# A nanobody against a polar helical face of OB0413

How does a protein grip a surface that water already suits so well? That was the problem at this site on OB0413, a putative metal-dependent hydrolase from Oceanobacillus iheyensis. Its helices displayed charged and polar side chains, and burying such groups costs energy unless a partner replaces their hydrogen bonds to water.

The target sequence: MDVRFPIGKLQVPEKVTIEDIHEWLKQIETYTNRLGETVNSLNDEELSKTYREGSWDIRQLVHHIADSQLNMYQRLKLALTDESPTVPAFDQEKWAIQPDTNLPVETSIKMLEGINERIVSLGYRLTEEQLDQSFVHQINGEISVASKVAKLAWHEEHHLAHIKIALSNNSGS

The starting nanobody: QLQLQESGPGLVKPSETLSLTCTVSGGSISSGSYYWGWIRQPPGKGLEWIGHIYTRGSTYYNPSLENRVTISVDTSKNQFSLKLSSVTAADTAVYYCAREGYSYKRGYSFDYRGQGTLVTVSS

This is the structural model for those sequences.
């Protein structure tokens, strides 16, 4: 198993259907509670564990999940409200070391409760036409609403898998 | 340990409403980590998914049944229920309630299921 991609890389079908969207929204809908059940009882020693040498620890991963969902949710709404807007990149390594990442993981769980509920509500109301609306990423080019919903679901599961690996490891991280 | 138990009438007349309740013990249906659902197995056939409910509101039903199905939750009793209207003999089956969860290793799966209850639709 490649611990960098424990659930594999994101795979988006060439033609995304509303049914595909709904399947991803189900993952997002239950996610915040599943994450909380995994991390809310962890002590500081456990939160310092890593899934591989040099990786973020569990505390950083939880805060990163919230930061990423917020940024991607914003990009989703921009794609729906503007004509292919250009969006800024964010430097996730520099974000992960800001002082607010020392807060309890519960602060990011609270963020995710609101953000994921909004994503699910918005996502269930998407039309087939809206799936093709887009934003422009400076490196990857045009990214559709459909692809972004897939990423929102995959990214959360990807990092929950990292957290579970870190908890099961006796690596000396 | 989590347990699910179906209850309700075993015999329903054609055109009436089939009504079943699932009582959950050893865990809370208010958990936002799971869906709570119904499946059935007609005699001599495979399992058919009926639908599920997320405790905070979302329902999703098998499209072939959606016009006749209602799934609801009563958090105060730790129960969820199935109503299937306008039944015919084709609705005779063993009905199971189940919990549905997601994991990266298995995807979505039913990790707990009741023992099942036979419902016969007959005059």
């Amino acid at each position: 198993m490649d611990v960098r991609f424990p659930i594999g890389k994101l795979q988006v079908p060439e033609k995304v259907t509303i049914e595909d969207i709904h399947e991803w929204l189900k993952q997002i809908e239950t996610y915040t509670n599943r994450l909380g059940e995994t991390v809310n009882s962890l002590n500081d020693e456990e939160l310092s564990k890593t899934y591989r040498e040099g990786s973020w620890d569990i505390r950083q991963l939880v805060h990163h999940i919230a930061d990423s969902q917020l940024n991607m949710y914003q990009r989703l709404k921009l794609a729906l409200t503007d004509e292919s807007p250009t969006v800024p990149a964010f430097d996730q390594e520099k974000w992960a070391i800001q002082p607010d990442t020392n807060l309890p993981v519960e602060t990011s769980i609270k963020m995710l409760e609101g953000i994921n509920e909004r994503i699910v509500s918005l996502g269930y109301r998407l039309t087939e036409e809206q799936l093709d609306q887009s934003f422009v990423h400076q490196i990857n080019g045009e990214i559709s609403v459909a692809s972004k919903v897939a990423k929102l679901a995959w990214h959360e599961e990807h990092h929950l898998a990292h957290i579970k690996i870190a908890l099961s490891n006796n690596s000396g991280s | 340990q989590l347990q699910l138990q179906e209850s309700g009438p075993g015999l329903v007349k054609p055109s009436e409403t089939l009504s079943l309740t699932c009582t959950v013990s050893g865990g809370s249906i208010s958990s936002g980590s799971y869906y709570w659902g119904w499946i059935r197995q007609p005699p001599g056939k495979g399992l058919e998914w009926i639908g599920h409910i997320y405790t905070r509101g979302s329902t999703y039903y098998n499209p072939s049944l959606e016009n006749r199905v209602t799934i609801s939750v009563d958090t105060s009793k730790n129960q969820f229920s199935l109503k299937l209207s306008s039944v015919t003999a084709a609705d005779t089956a063993v009905y199971y309630c189940a919990r549905e969860g997601y994991s990266y290793k298995r995807g979505y799966s039913f990790d707990y299921r009741g023992q099942g209850t036979l419902v016969t639709v007959s005059s």

Every structure and binding effect here came from computation, not measurement. Numbering is sequential along each chain and follows no antibody scheme.

At the start, the binder's Y35 and Y108 lay against target K26, while its Y35, Y54 and S58 gathered around target E29. Binder S33 hydrogen-bonded to target E37. Each trial introduced mutations into the running best, initially this design.

## Trial 1: Y102H+Y104V

The bottom line on Y102H+Y104V was far poorer predicted binding. In the binder's CDR3, Y102 had rested against target Q27, R34 and E157, and Y104 against target I7. Afterwards, the nanobody could not be placed reliably. The smaller side chains probably gave up too much packing surface, though neither mutation was tested alone. The pair was dropped.

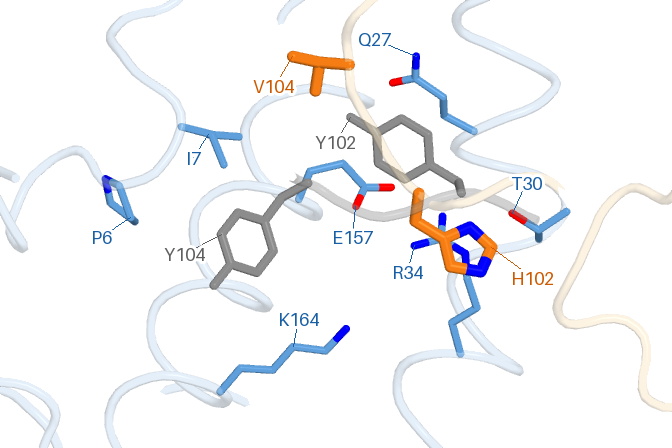
Y102H+Y104V, with old side chains gray, new ones orange and target residues blue, including I7, Q27, R34 and E157. Dashes in these pictures mark polar contacts in a single prediction; only those that persist from model to model count as bonds in the text.

## Trial 2: H52Y+Y104F

With H52Y+Y104F, recognition of the target was predicted to continue essentially unaltered. In CDR2, H52 had only grazed target K26, whereas Y52 packed against it and formed a hydrogen bond. Binder Y60 also settled against that lysine, and F104 kept target I7 while adding A161. These extra contacts brought no evident benefit, and the starting design remained the running best.

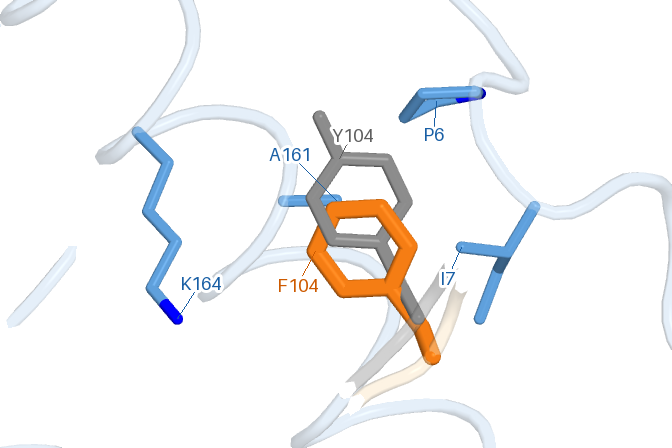
Y104F with target P6, I7, A161 and K164.

## Trial 3: Y34L+Y54N

Y34L+Y54N was strongly unfavorable for predicted binding. Y34, in CDR1, had merely brushed target T30 and E37. Y54, in CDR2, had packed against target E29 and T30 and hydrogen-bonded to the E29 backbone. The mutant had no dependable binding arrangement and was discarded. Losing the Y54 ring seemed the likelier cause, although Y34 might have supported its own loop.

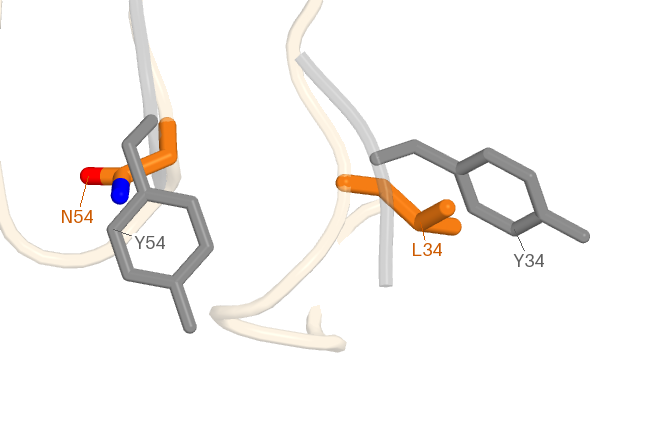
Y34L+Y54N, with the old binder laid onto the new pose and no target residue close enough to draw.

## Trial 4: Y104F+R106W

For Y104F+R106W, the bottom line was slightly improved predicted binding. F104 lay against target I7 as tyrosine had, suggesting that this nonpolar contact needed no hydroxyl. Position 106, also in CDR3, made no lasting contact either way.

Nearby, binder Y102 gained a hydrogen bond to target Q27, while Y108 exchanged its bond to the Q27 backbone for one to target T30. A small loop adjustment may have helped. Both mutations entered the running best.

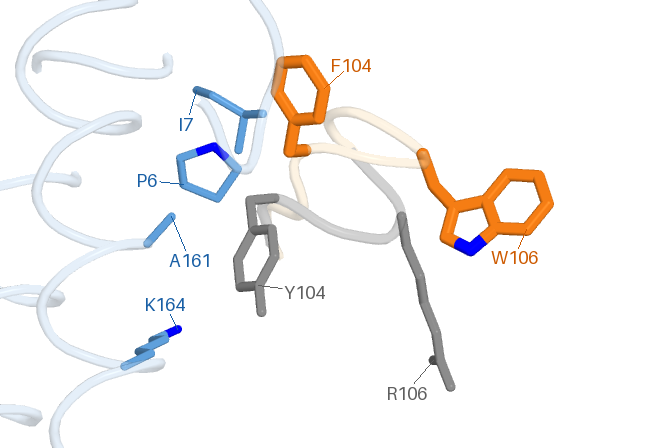
Y104F+R106W with target P6, I7, A161 and K164.

## Trial 5: Y35H+R56L

With Y35H+R56L, recognition was predicted to deteriorate sharply. In CDR1, Y35 had packed against target K26, E29 and T30, hydrogen-bonding to E29 and the K26 backbone. R56, in CDR2, had no stable partner at this stage. No trustworthy complex emerged, plausibly because histidine could not match tyrosine's reach, though R56L may have contributed. Neither was kept.

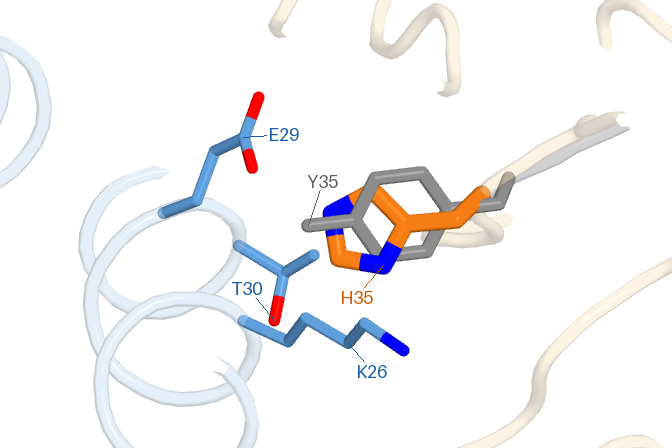
Y35H with target K26, E29 and T30.

## Trial 6: T55Y+W106R

T55Y+W106R was favorable for predicted binding. Yet neither position 55 in CDR2 nor position 106 held a consistent target contact before or after, so the contacts did not explain the gain. With arginine restored at 106, the new running best carried T55Y+Y104F.

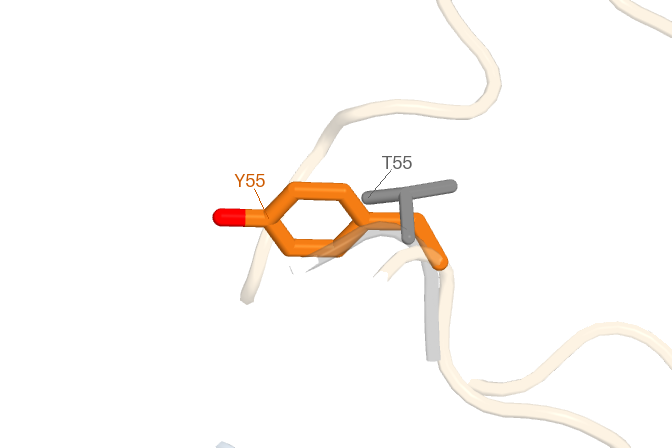
T55Y, with no target residue close enough to draw.

## Trial 7: S58N+K105P

S58N+K105P came down to poorer predicted binding. In CDR2, N58 kept serine's hydrogen bond to target E29 and added packing there, while binder Y108 gained packing against target Q27. Position 105, in CDR3, had no regular target partner in either form. The cost might have come from fitting a larger amide or constraining the loop with proline, but the contacts left that open. Both were set aside.

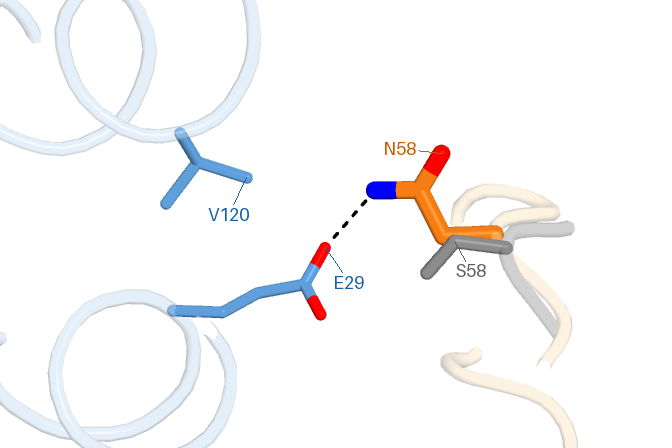
S58N with target E29 and V120.

## Trial 8: R56W+K105P+Y112S

With R56W+K105P+Y112S, recognition was expected to stay about the same. By now, binder R56 formed a salt bridge with target E117, which tryptophan replaced with packing. CDR3 positions 105 and 112 made no sustained contact before or after.

Elsewhere, binder Y54 and the G32 backbone gained hydrogen bonds to target N33, and Y60 gained one to target E29. These perhaps offset the lost charge pair. The running best stood.

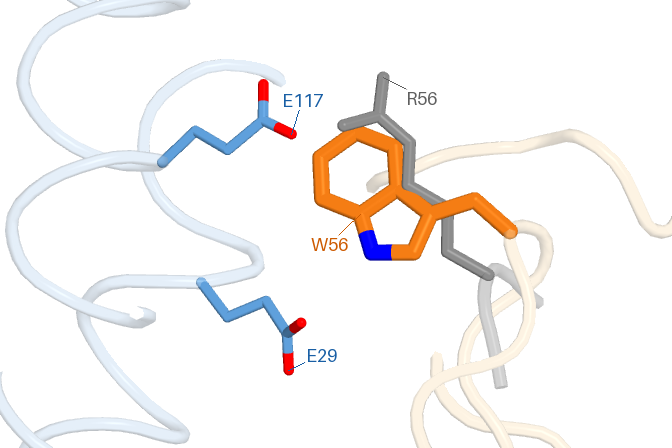
R56W with target E29 and E117.

## Trial 9: S103L+K105P+Y108W

S103L+K105P+Y108W was roughly neutral for predicted binding. In CDR3, Y108 had packed against target K26 and hydrogen-bonded to its backbone and to T30. W108 covered target K26, Q27 and T30 but made neither bond. L103 only skimmed target K164, and P105 found no steady partner.

Binder Y60 gained a hydrogen bond to target H22, and binder E100 a salt bridge to K26, while Y54 lost its packing against T30. Gains and losses apparently balanced, and nothing was carried forward.

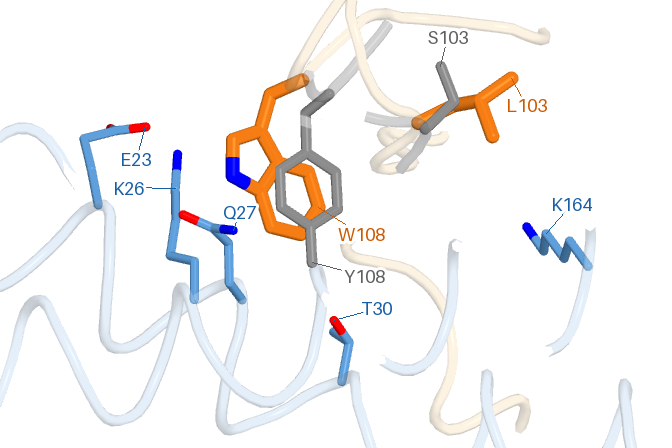
S103L+Y108W with target E23, K26, Q27, T30 and K164.

## Trial 10: Y60W+K105P

The bottom line on Y60W+K105P was a slight improvement in computed binding. In CDR2, Y60 had made only glancing contact with target E19, H22, E23 and K26. W60 packed against target H22, K26 and Y124 and hydrogen-bonded to Y124. The broader ring plausibly filled this patch better, although P105, still without a firm contact, could have acted through loop shape. Both joined the running best.

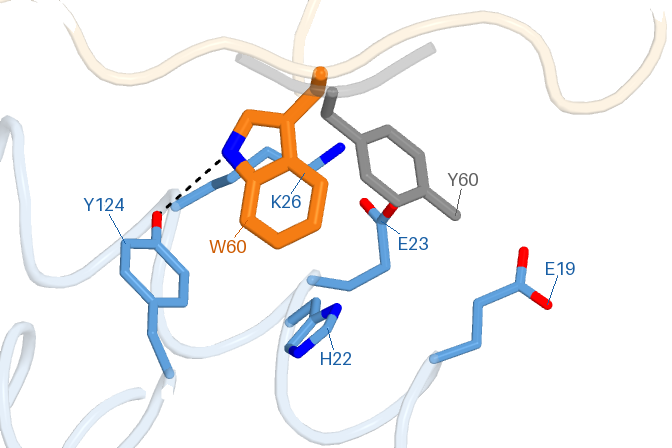
Y60W with target E19, H22, E23, K26 and Y124.

## Trial 11: W60Y+S103D

With W60Y+S103D, recognition was predicted to deteriorate. The restored Y60 lost target Y124 and only brushed H22 and K26. D103 grazed target K164 without forming a salt bridge. The binder's G32 backbone gained a hydrogen bond to target N33, but Y54 lost packing against target T30, and Y102 lost its bond to target Q27. Either mutation could have been responsible, and both were rejected.

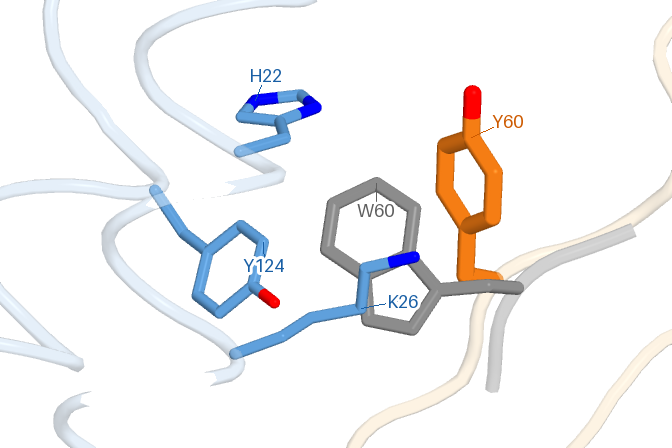
W60Y with target H22, K26 and Y124.

## Trial 12: W60Y+S64K

W60Y+S64K was unfavorable for modelled binding. Of tryptophan's contacts, Y60 retained only packing against target H22. Framework position 64 had no persistent contact as serine or lysine. The reduced contact at 60 offered a possible explanation, despite a new hydrogen bond from binder Y54 to target N33. The running best was unchanged.

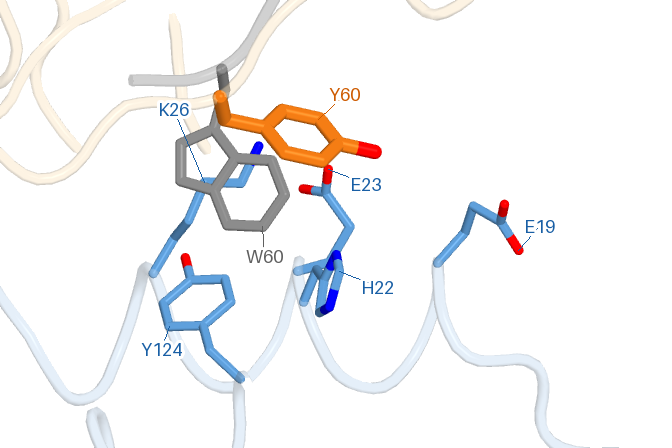
W60Y with target E19, H22, E23, K26 and Y124.

## Trial 13: R56H+W60Y

The upshot of R56H+W60Y was little change in predicted binding. H56 gave up the salt bridge to target E117 and scarcely reached E29, to which binder S58 lost its hydrogen bond. This time, however, Y60 packed against target K26 and Y124 and hydrogen-bonded to E29 and Y124. Tyrosine could apparently serve well here, depending on its surroundings. The pair was not adopted.

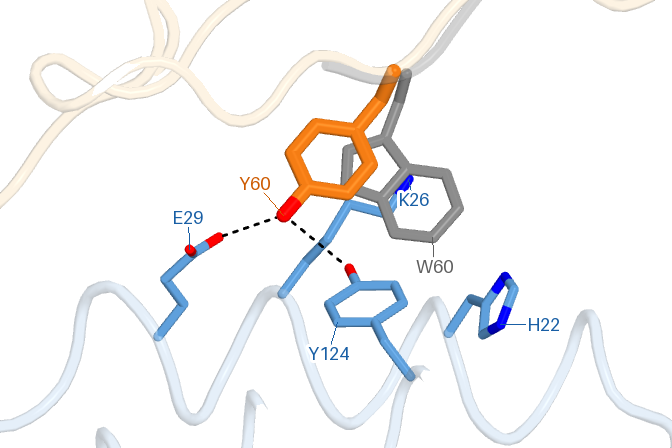
W60Y with target H22, K26, E29 and Y124.

## Trial 14: W60Y+Y102W

With W60Y+Y102W, recognition was predicted to improve slightly. Y60 gave up target H22, kept the contacts with K26 and Y124, and added a hydrogen bond to E29. W102 lost tyrosine's hydrogen bond to target Q27 but still packed against Q27, R34 and E157. Its larger ring may have covered their hydrocarbon segments better, though its contribution was not isolated. Both mutations were kept.

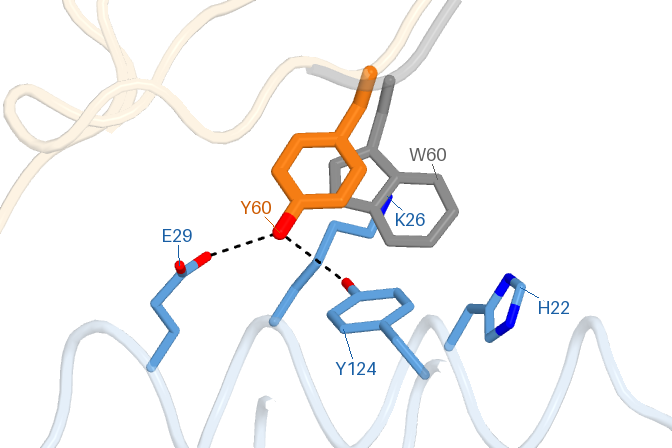
W60Y alongside target H22, K26, E29 and Y124.

## The resulting design and what the target favored

The best design overall carried T55Y+Y102W+Y104F+K105P. Its predicted binding was far better than the starting nanobody's, with moderate confidence in the modelled interface.

Its sequence: QLQLQESGPGLVKPSETLSLTCTVSGGSISSGSYYWGWIRQPPGKGLEWIGHIYYRGSTYYNPSLENRVTISVDTSKNQFSLKLSSVTAADTAVYYCAREGWSFPRGYSFDYRGQGTLVTVSS

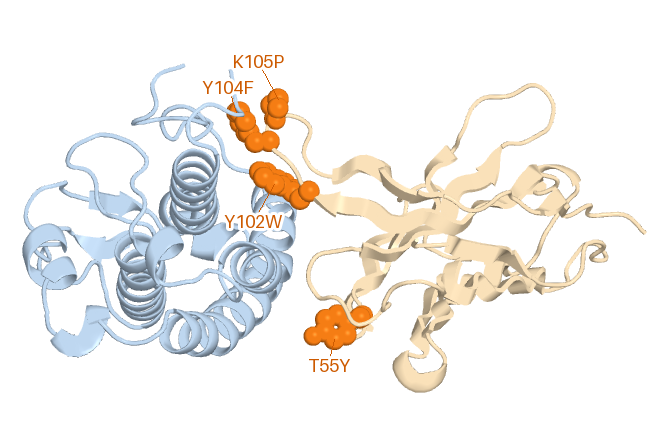
The final complex, with the target pale blue, the binder pale orange and side chains differing from the start as orange spheres.

So what did this polar surface want? The predictions favored aromatic rings laid across the target's side chains, with hydrogen bonds alongside. Binder tyrosines 35, 54 and 108 covered target K26, E29 and T30. Around them, binder S33 and S58 bonded to target E37 and E29, and R56 paired with target E117, although that salt bridge appeared replaceable.

The predictions also favored a large aromatic at binder position 102, a phenyl ring at 104 against target I7, and tyrosine or tryptophan at 60, preferably reaching target Y124. Binder Y55 and P105 came with gains but had no demonstrated interface role.

The changes to avoid were those that shrank the aromatics at 35, 54, 102 or 104, since every large predicted loss included one. Extra contacts alone did not guarantee better predicted binding.